The target is the NIF system FeS cluster assembly NifU N-terminal domain-containing protein from the Parcubacteria group.

Target sequence: MDSLYRDHILSHYHNPQNYGLRDGFDIEIKGENPFCGDSMTVRLKFDEDVITGVSFESDSCVVSRAAASLCSEYIKGKTRDHVLAVPPEKITELLQVKPTPSRMKCVTLFLDTIRKAV

Starting binder: SEEEERRERELEEAYREMKRWLRKLIRELRRGDTDPEELRELLMKFNRFLKEMDKKFPDVDFEPVDIPEEPEEFRDEEVRERLIEELERMLRNR

The two are predicted to dock like this:
Amino acid sequence: MDSLYRDHILSHYHNPQNYGLRDGFDIEIKGENPFCGDSMTVRLKFDEDVITGVSFESDSCVVSRAAASLCSEYIKGKTRDHVLAVPPEKITELLQVKPTPSRMKCVTLFLDTIRKAV
Amino acid sequence: SEEEERRERELEEAYREMKRWLRKLIRELRRGDTDPEELRELLMKFNRFLKEMDKKFPDVDFEPVDIPEEPEEFRDEEVRERLIEELERMLRNR
Repeated sequence: MDSLYRDHILSHYHNPQNYGLRDGFDIEIKGENPFCGDSMTVRLKFDEDVITGVSFESDSCVVSRAAASLCSEYIKGKTRDHVLAVPPEKITELLQVKPTPSRMKCVTLFLDTIRKAV
Repeated sequence: SEEEERRERELEEAYREMKRWLRKLIRELRRGDTDPEELRELLMKFNRFLKEMDKKFPDVDFEPVDIPEEPEEFRDEEVRERLIEELERMLRNR
């Protein structure tokens, strides 16, 4: 019954960073997790190989949106190769909590989505 | 307050609906003759319900079920028993 969401996660759920699709992008990618119905749209802007702009919108669970908020800010200034190499431990670090196995697909949705196009 | 009472009532209704889902899913898994694709789709619908409850009650953890990726996995008795055990655990925690 009791579910403890950390203030960190709830803050990023209610006030996510880089939320709201912005014009002036180079690519738009859509991702989904059919097993829970989560979906996401991400827009990226590049200067050569470096990500200079990120925006996203999602219809997803609380932890999925919070992870997307944190990851979207983290990848700014990073190269495509860097993003492809981000380990799952980075997501756990950004969230400050270890997701259950059931939630792992939720928390990786943002990175999984952009990796399809970088 | 009146708003707190309404929210509590809505959460209780969410738990009642969750229990109805859990009992239905357990029943289908125990029968053993339900079409594997139908079982998978039913569990996916349940996870979408859990997602909506998670969004509506973000301070309550409505954790999704770990659904097998391939429908034929539902023919394995051990897979069905694992799922039943997980669903029964969810039912007991309410």

None of these binders has been made or tested; all structures and binding effects are computed predictions.

In the binder's second helix, Lys51 lies against target Gly37, Asp38, Ser60 and Cys61, hydrogen-bonds to the target backbone and forms a salt bridge with target Asp59, which is also near binder Glu52. What follows from changing lysine 51 to proline and glutamate 52 to glutamine?

Computed binding goes down sharply, and the complex cannot be placed reliably. Proline lacks lysine's charge and reach and disrupts helices, making it the likelier culprit. The starting design remains the running best.

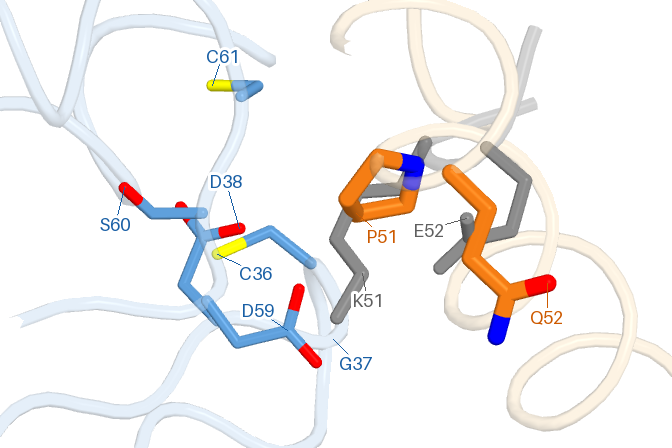
Lys51 to proline and Glu52 to glutamine near target Gly37, Asp59 and Cys61, with old side chains gray, new ones orange and target residues blue. Only one of the repeated predictions is pictured each time, with dashes for its possible hydrogen bonds; some don't hold up in repeat predictions, and the text doesn't count them.

In the binder's loop, Val60 has no lasting target contact, Asp61 pairs with target Arg103, and Pro68 grazes target Phe35. How does a variant fare with valine 60 to asparagine, aspartate 61 to tyrosine and proline 68 to tyrosine?

It is predicted to be very harmful, leaving no dependable binding position. The loop's shape may be disturbed, but no single substitution can be blamed.

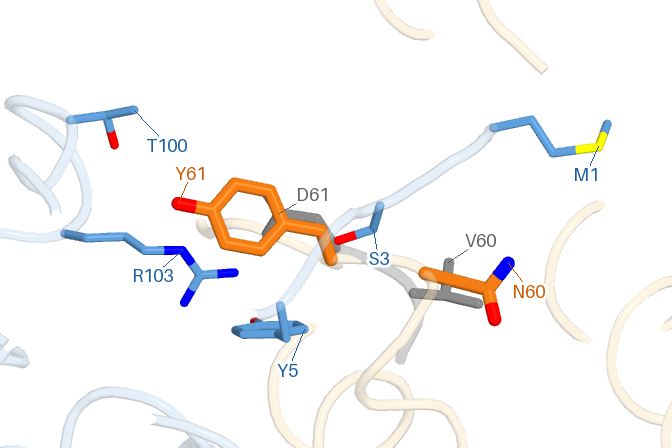
Asp61 to tyrosine and Val60 to asparagine, overlaid on the earlier pose near target Tyr5 and Arg103.

What about aspartate 61 to glutamine alone, at the binder's salt bridge with target Arg103?

This is predicted to be harmless, though no improvement, so the running best stands. Glutamine only brushes target Met1 and Arg103, while binder Arg40 settles against target Phe35. This salt bridge appears dispensable.

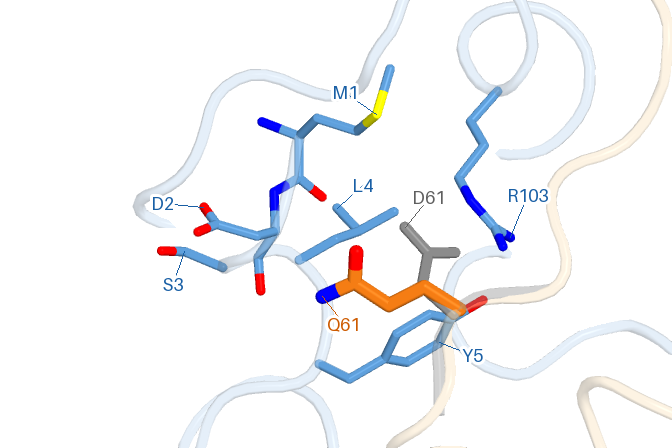
Asp61 to glutamine near target Met1 and Arg103.

Binder Thr34, in a loop, makes no consistent target contact. Does threonine 34 to valine matter?

Computed binding hardly moves, and threonine stays. Valine is similar in size and likewise stays off the target.

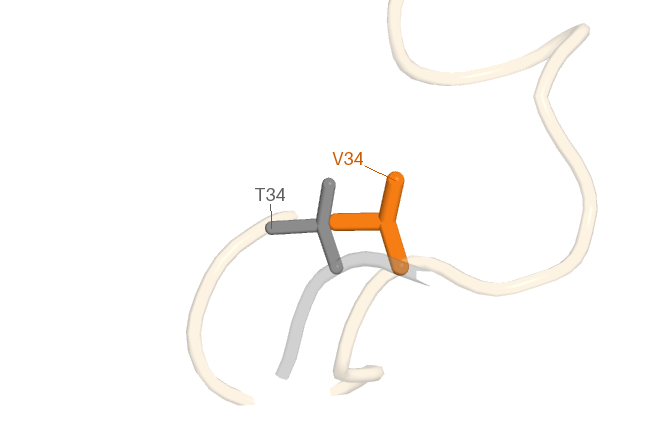
Thr34 to valine, with no target residue close enough to draw.

Met44, in the binder's second helix, rests on target Pro34. What does methionine 44 to histidine do?

The substitution is predicted to diminish binding greatly, and no trustworthy complex emerges. A flexible, nonpolar side chain probably suits the proline ring better than polar histidine does.

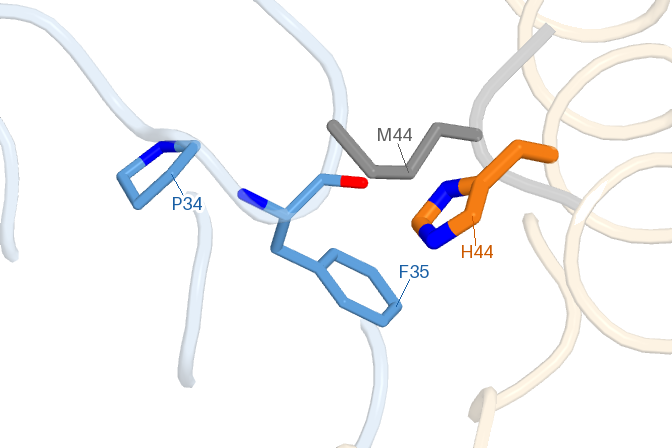
Met44 to histidine beside target Pro34 and Phe35.

In the binder's loop, Asp59 and Val65 lack regular target contacts, and Glu69 leans on target Phe35. What comes of aspartate 59 to glutamate, valine 65 to alanine and glutamate 69 to aspartate?

Computed binding goes up, and this variant becomes the running best. Glu59 meets target Tyr5, adding a backbone hydrogen bond; Ala65 skims target Ser102; and Asp69 forms a salt bridge with target Lys105. Binder Arg40 also reaches target Phe35, and the backbones of binder Lys55 and Ile67 bond to target Tyr13 and Lys105, respectively. The new charge pair may help, but the credit cannot be divided.

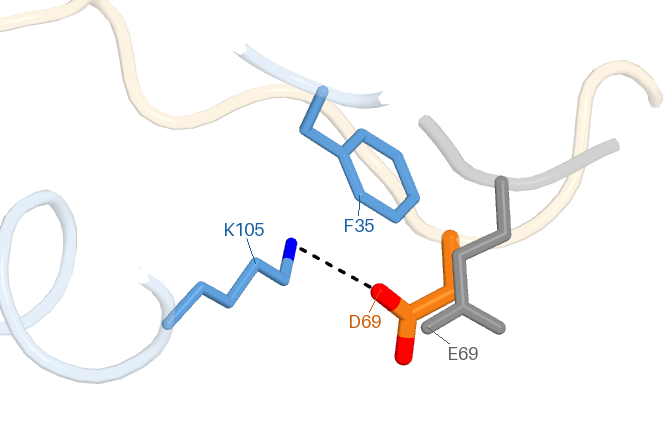
Glu69 to aspartate near target Phe35 and Lys105.

Leu22, in the binder's first helix, is outside the interface, while Arg40 in the second now lies against target Phe35. What is the effect of leucine 22 to alanine with arginine 40 to glutamine?

The pair is predicted to be helpful and joins the running best. Ala22 stays clear of the target, and Gln40 only grazes Phe35. Binder Phe62 regains a backbone hydrogen bond to target Arg103, while Ile67 loses its bond to target Lys105. These shifts do not clearly explain the gain.

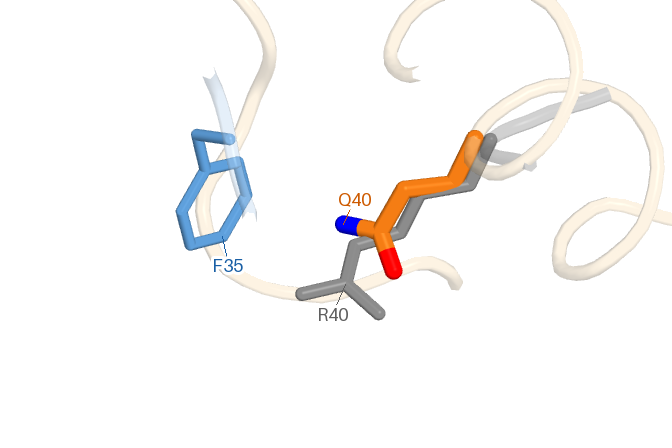
Arg40 to glutamine beside target Phe35.

The binder's helical Arg48 sits against target Gly37, and its loop residue Glu63 hydrogen-bonds to target Thr100 and touches Arg103. How do arginine 48 to valine and glutamate 63 to leucine fare?

They are predicted to diminish binding and are not kept. Valine scarcely reaches target Cys36 and Gly37, leucine touches Thr100 and Arg103 without the hydrogen bond, and binder Lys51 loses its bond to the backbone of target Asp59. Lost reach and lost polarity could both contribute.

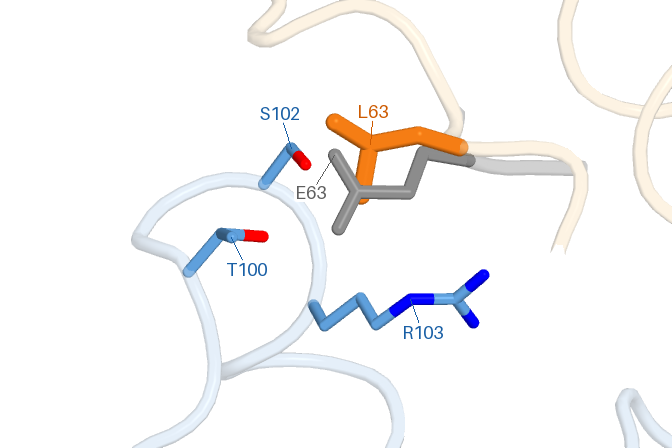
Glu63 to leucine near target Thr100, Ser102 and Arg103.

Binder Glu52 is near target Asp59, Asp61 pairs with target Arg103, and Glu63 bonds to target Thr100. What happens with glutamate 52 to tyrosine, aspartate 61 to isoleucine and glutamate 63 to lysine?

Computed binding falls steeply, with no reliable arrangement of the chains. Replacing the acids beside Arg103 with a nonpolar and a positive side chain plausibly turns attraction into repulsion.

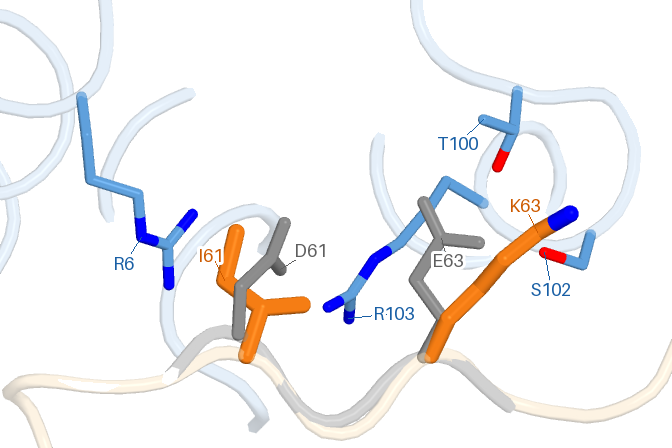
Glu63 to lysine and Asp61 to isoleucine, overlaid on the earlier pose near target Thr100 and Arg103.

In the binder's second helix, Asn47 hydrogen-bonds to the backbone of target Phe35. Asp54 bonds to the backbone of target Val62 and pairs with Arg103. What do asparagine 47 to isoleucine and aspartate 54 to leucine do?

The variant is predicted to be severely harmful, and its placement is uncertain. Neither hydrocarbon side chain can make those polar bonds, which probably explains the loss.

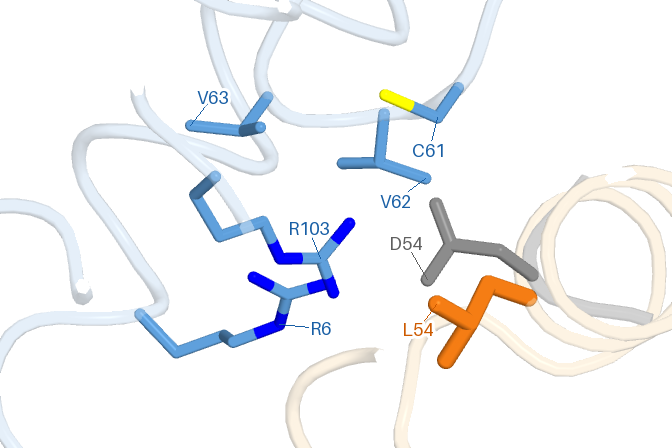
Asp54 to leucine, overlaid on the earlier pose near target Val62 and Arg103.

Arg7, in the binder's first helix, has no stable target contact. What does arginine 7 to tyrosine do?

It is predicted to boost binding and is carried into the running best. Tyrosine also stays off the target, so the contacts offer no explanation.

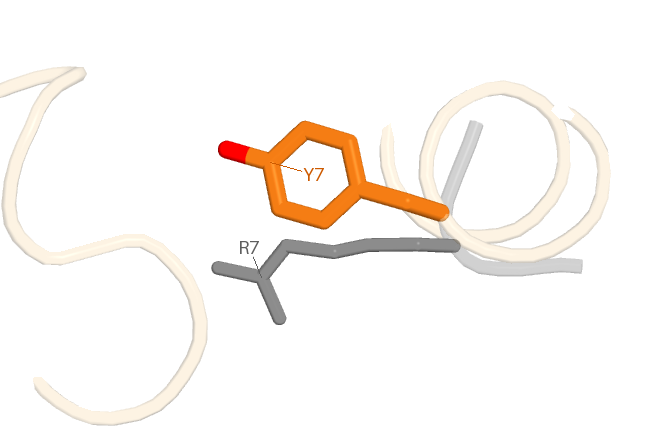
Arg7 to tyrosine, with no target residue close enough to draw.

Binder Ala65 lightly touches target Ser102. What if the original residue returns, with alanine 65 to valine?

The reversal is predicted to be harmless but no better, so alanine stays. Valine makes the same faint contact, suggesting that the earlier gain owed more to the substitutions at binder positions 59 and 69.

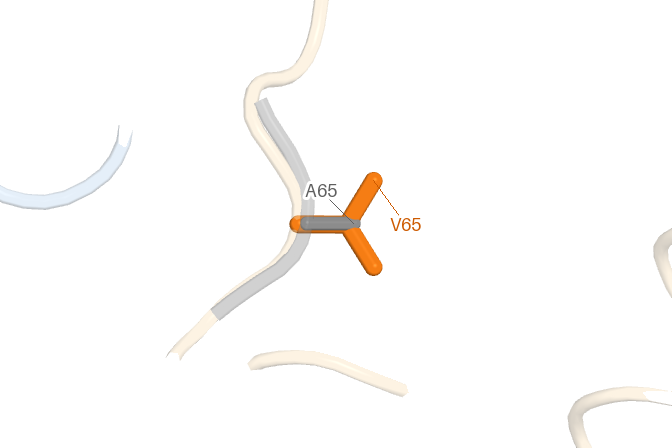
Ala65 to valine, with no target residue close enough to draw.

Binder Asp54 links target Val62 and Arg103, while Ile67 in the loop rests on target Phe35. How does aspartate 54 to phenylalanine with isoleucine 67 to valine turn out?

Computed binding goes far down. Valine still meets Phe35, but Phe54 loses hold of the target, pointing to position 54 as the likelier cause. Binder Lys55 and Glu63 also slip off target Ser60 and Arg103, and new hydrogen bonds to target Pro34 and Arg6 do not compensate.

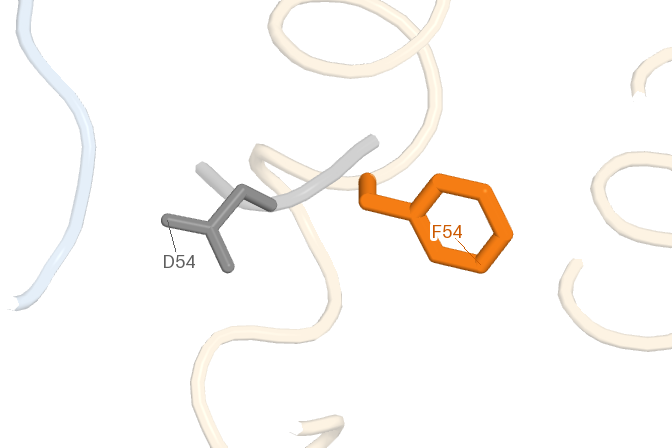
Asp54 to phenylalanine, with the old binder overlaid on the new pose and no target residue close enough to draw.

Binder Asn47 now lies against target Cys36, and Arg48 against Cys36 and Gly37. What results from asparagine 47 to methionine and arginine 48 to tryptophan?

They are predicted to diminish binding substantially. Methionine just skims target Phe35 and Cys36, while tryptophan keeps arginine's contacts and bonds to the backbone of target Pro34. Binder Glu63 trades close contact with target Arg103 for a salt bridge, and Ile67 regains its bond to target Lys105. The contacts leave so large a loss unexplained.

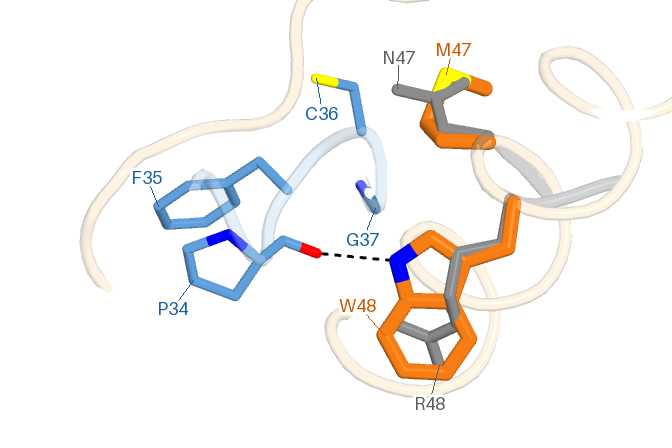
Arg48 to tryptophan and Asn47 to methionine along target Pro34 to Gly37.

Binder Asp54 engages target Val62 and Arg103, and Pro64 nestles against target Ser102 and Arg103, its backbone bonding to Ser102. What about aspartate 54 to glutamate with proline 64 to aspartate?

Computed binding drops heavily, and no convincing complex forms. Glutamate keeps the charge but may be too long for this site, or the loop may need proline's rigidity.

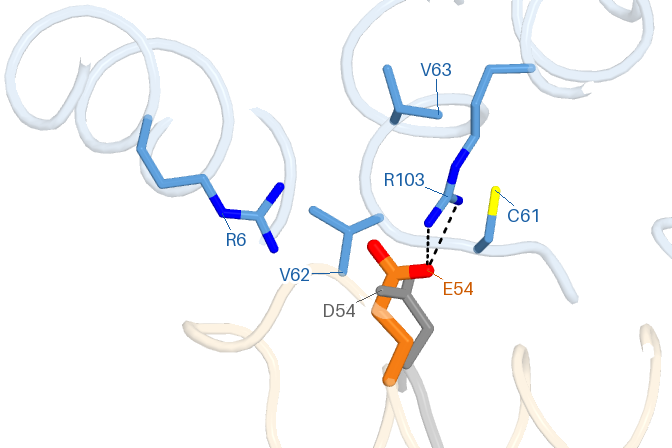
Asp54 to glutamate near target Val62 and Arg103.

Binder Met44 now covers both target Pro34 and Phe35. What is the effect of methionine 44 to glutamate?

It is predicted to be highly harmful, with the binder's position left unresolved. As with histidine, a polar side chain seems ill suited to these nonpolar rings.

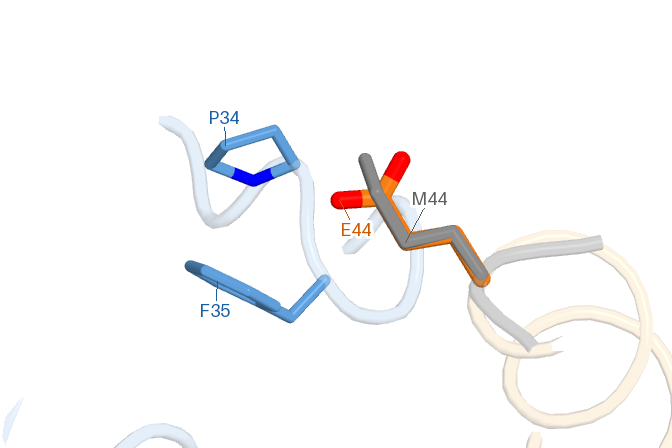
Met44 to glutamate, overlaid on the earlier pose beside target Pro34 and Phe35.

Binder Asn47 and Arg48 contact target Cys36, and the backbone of binder Phe62 bonds to target Arg103. How do asparagine 47 to histidine, arginine 48 to threonine and phenylalanine 62 to asparagine fare?

Computed binding plunges, without a credible docking position. The helix may fit less well, or the loop may lose support from phenylalanine; the effects cannot be separated.

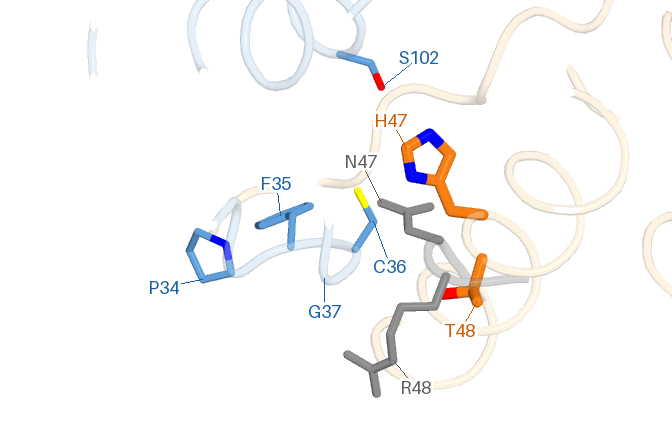
Asn47 to histidine and Arg48 to threonine near target Phe35, Cys36 and Gly37.

Binder Arg48 lies along target Cys36 and Gly37, and Glu63 hydrogen-bonds to target Thr100 and Ser102. What follows from arginine 48 to phenylalanine and glutamate 63 to tyrosine?

The pair is predicted to diminish binding greatly. Phenylalanine only brushes Cys36, and tyrosine rests on target Arg103 without glutamate's hydrogen bonds. Binder Lys51 gains a salt bridge with target Asp38 but leaves Cys61, Met44 leaves target Pro34, and Glu52 moves away from target Asp59. The bulky rings may shift the whole helix.

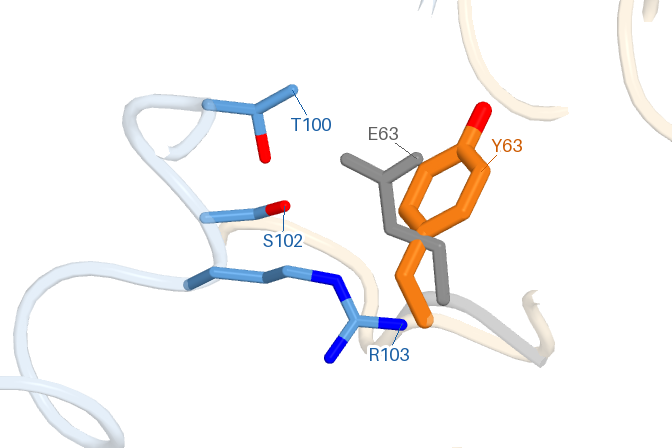
Glu63 to tyrosine near target Thr100, Ser102 and Arg103.

The best design overall carries Tyr7, Ala22, Gln40, Glu59, Ala65 and Asp69. Its interface is modelled with confidence, and its computed binding is far better than the starting design's.

Final binder: SEEEERYERELEEAYREMKRWARKLIRELRRGDTDPEELQELLMKFNRFLKEMDKKFPEVDFEPADIPDEPEEFRDEEVRERLIEELERMLRNR

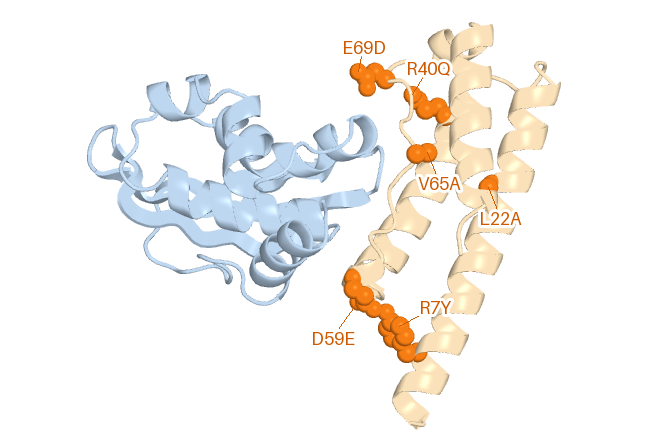
The final complex, with the target pale blue, the binder pale orange and side chains that differ from the start as orange spheres.

For this target, the predictions favor nonpolar Met44 and Ile67 against the target's Pro34 and Phe35 patch, Asn47 and Arg48 along target Cys36 and Gly37, and positive Lys51 and Lys55 beside target Asp59. They favor acids elsewhere: a short Asp54 between target Val62 and Arg103, Glu63 at target Thr100 and Ser102, and probably Asp69 opposite target Lys105, with Pro64 shaping the loop. Binder positions 34, 61 and 65 tolerate modest changes. The predictions disfavor polar residues at binder position 44 most clearly. Proline at 51, replacements at 47, 48 and 54, and loss of the acid at 63 also look best avoided, though each was tried only alongside other substitutions.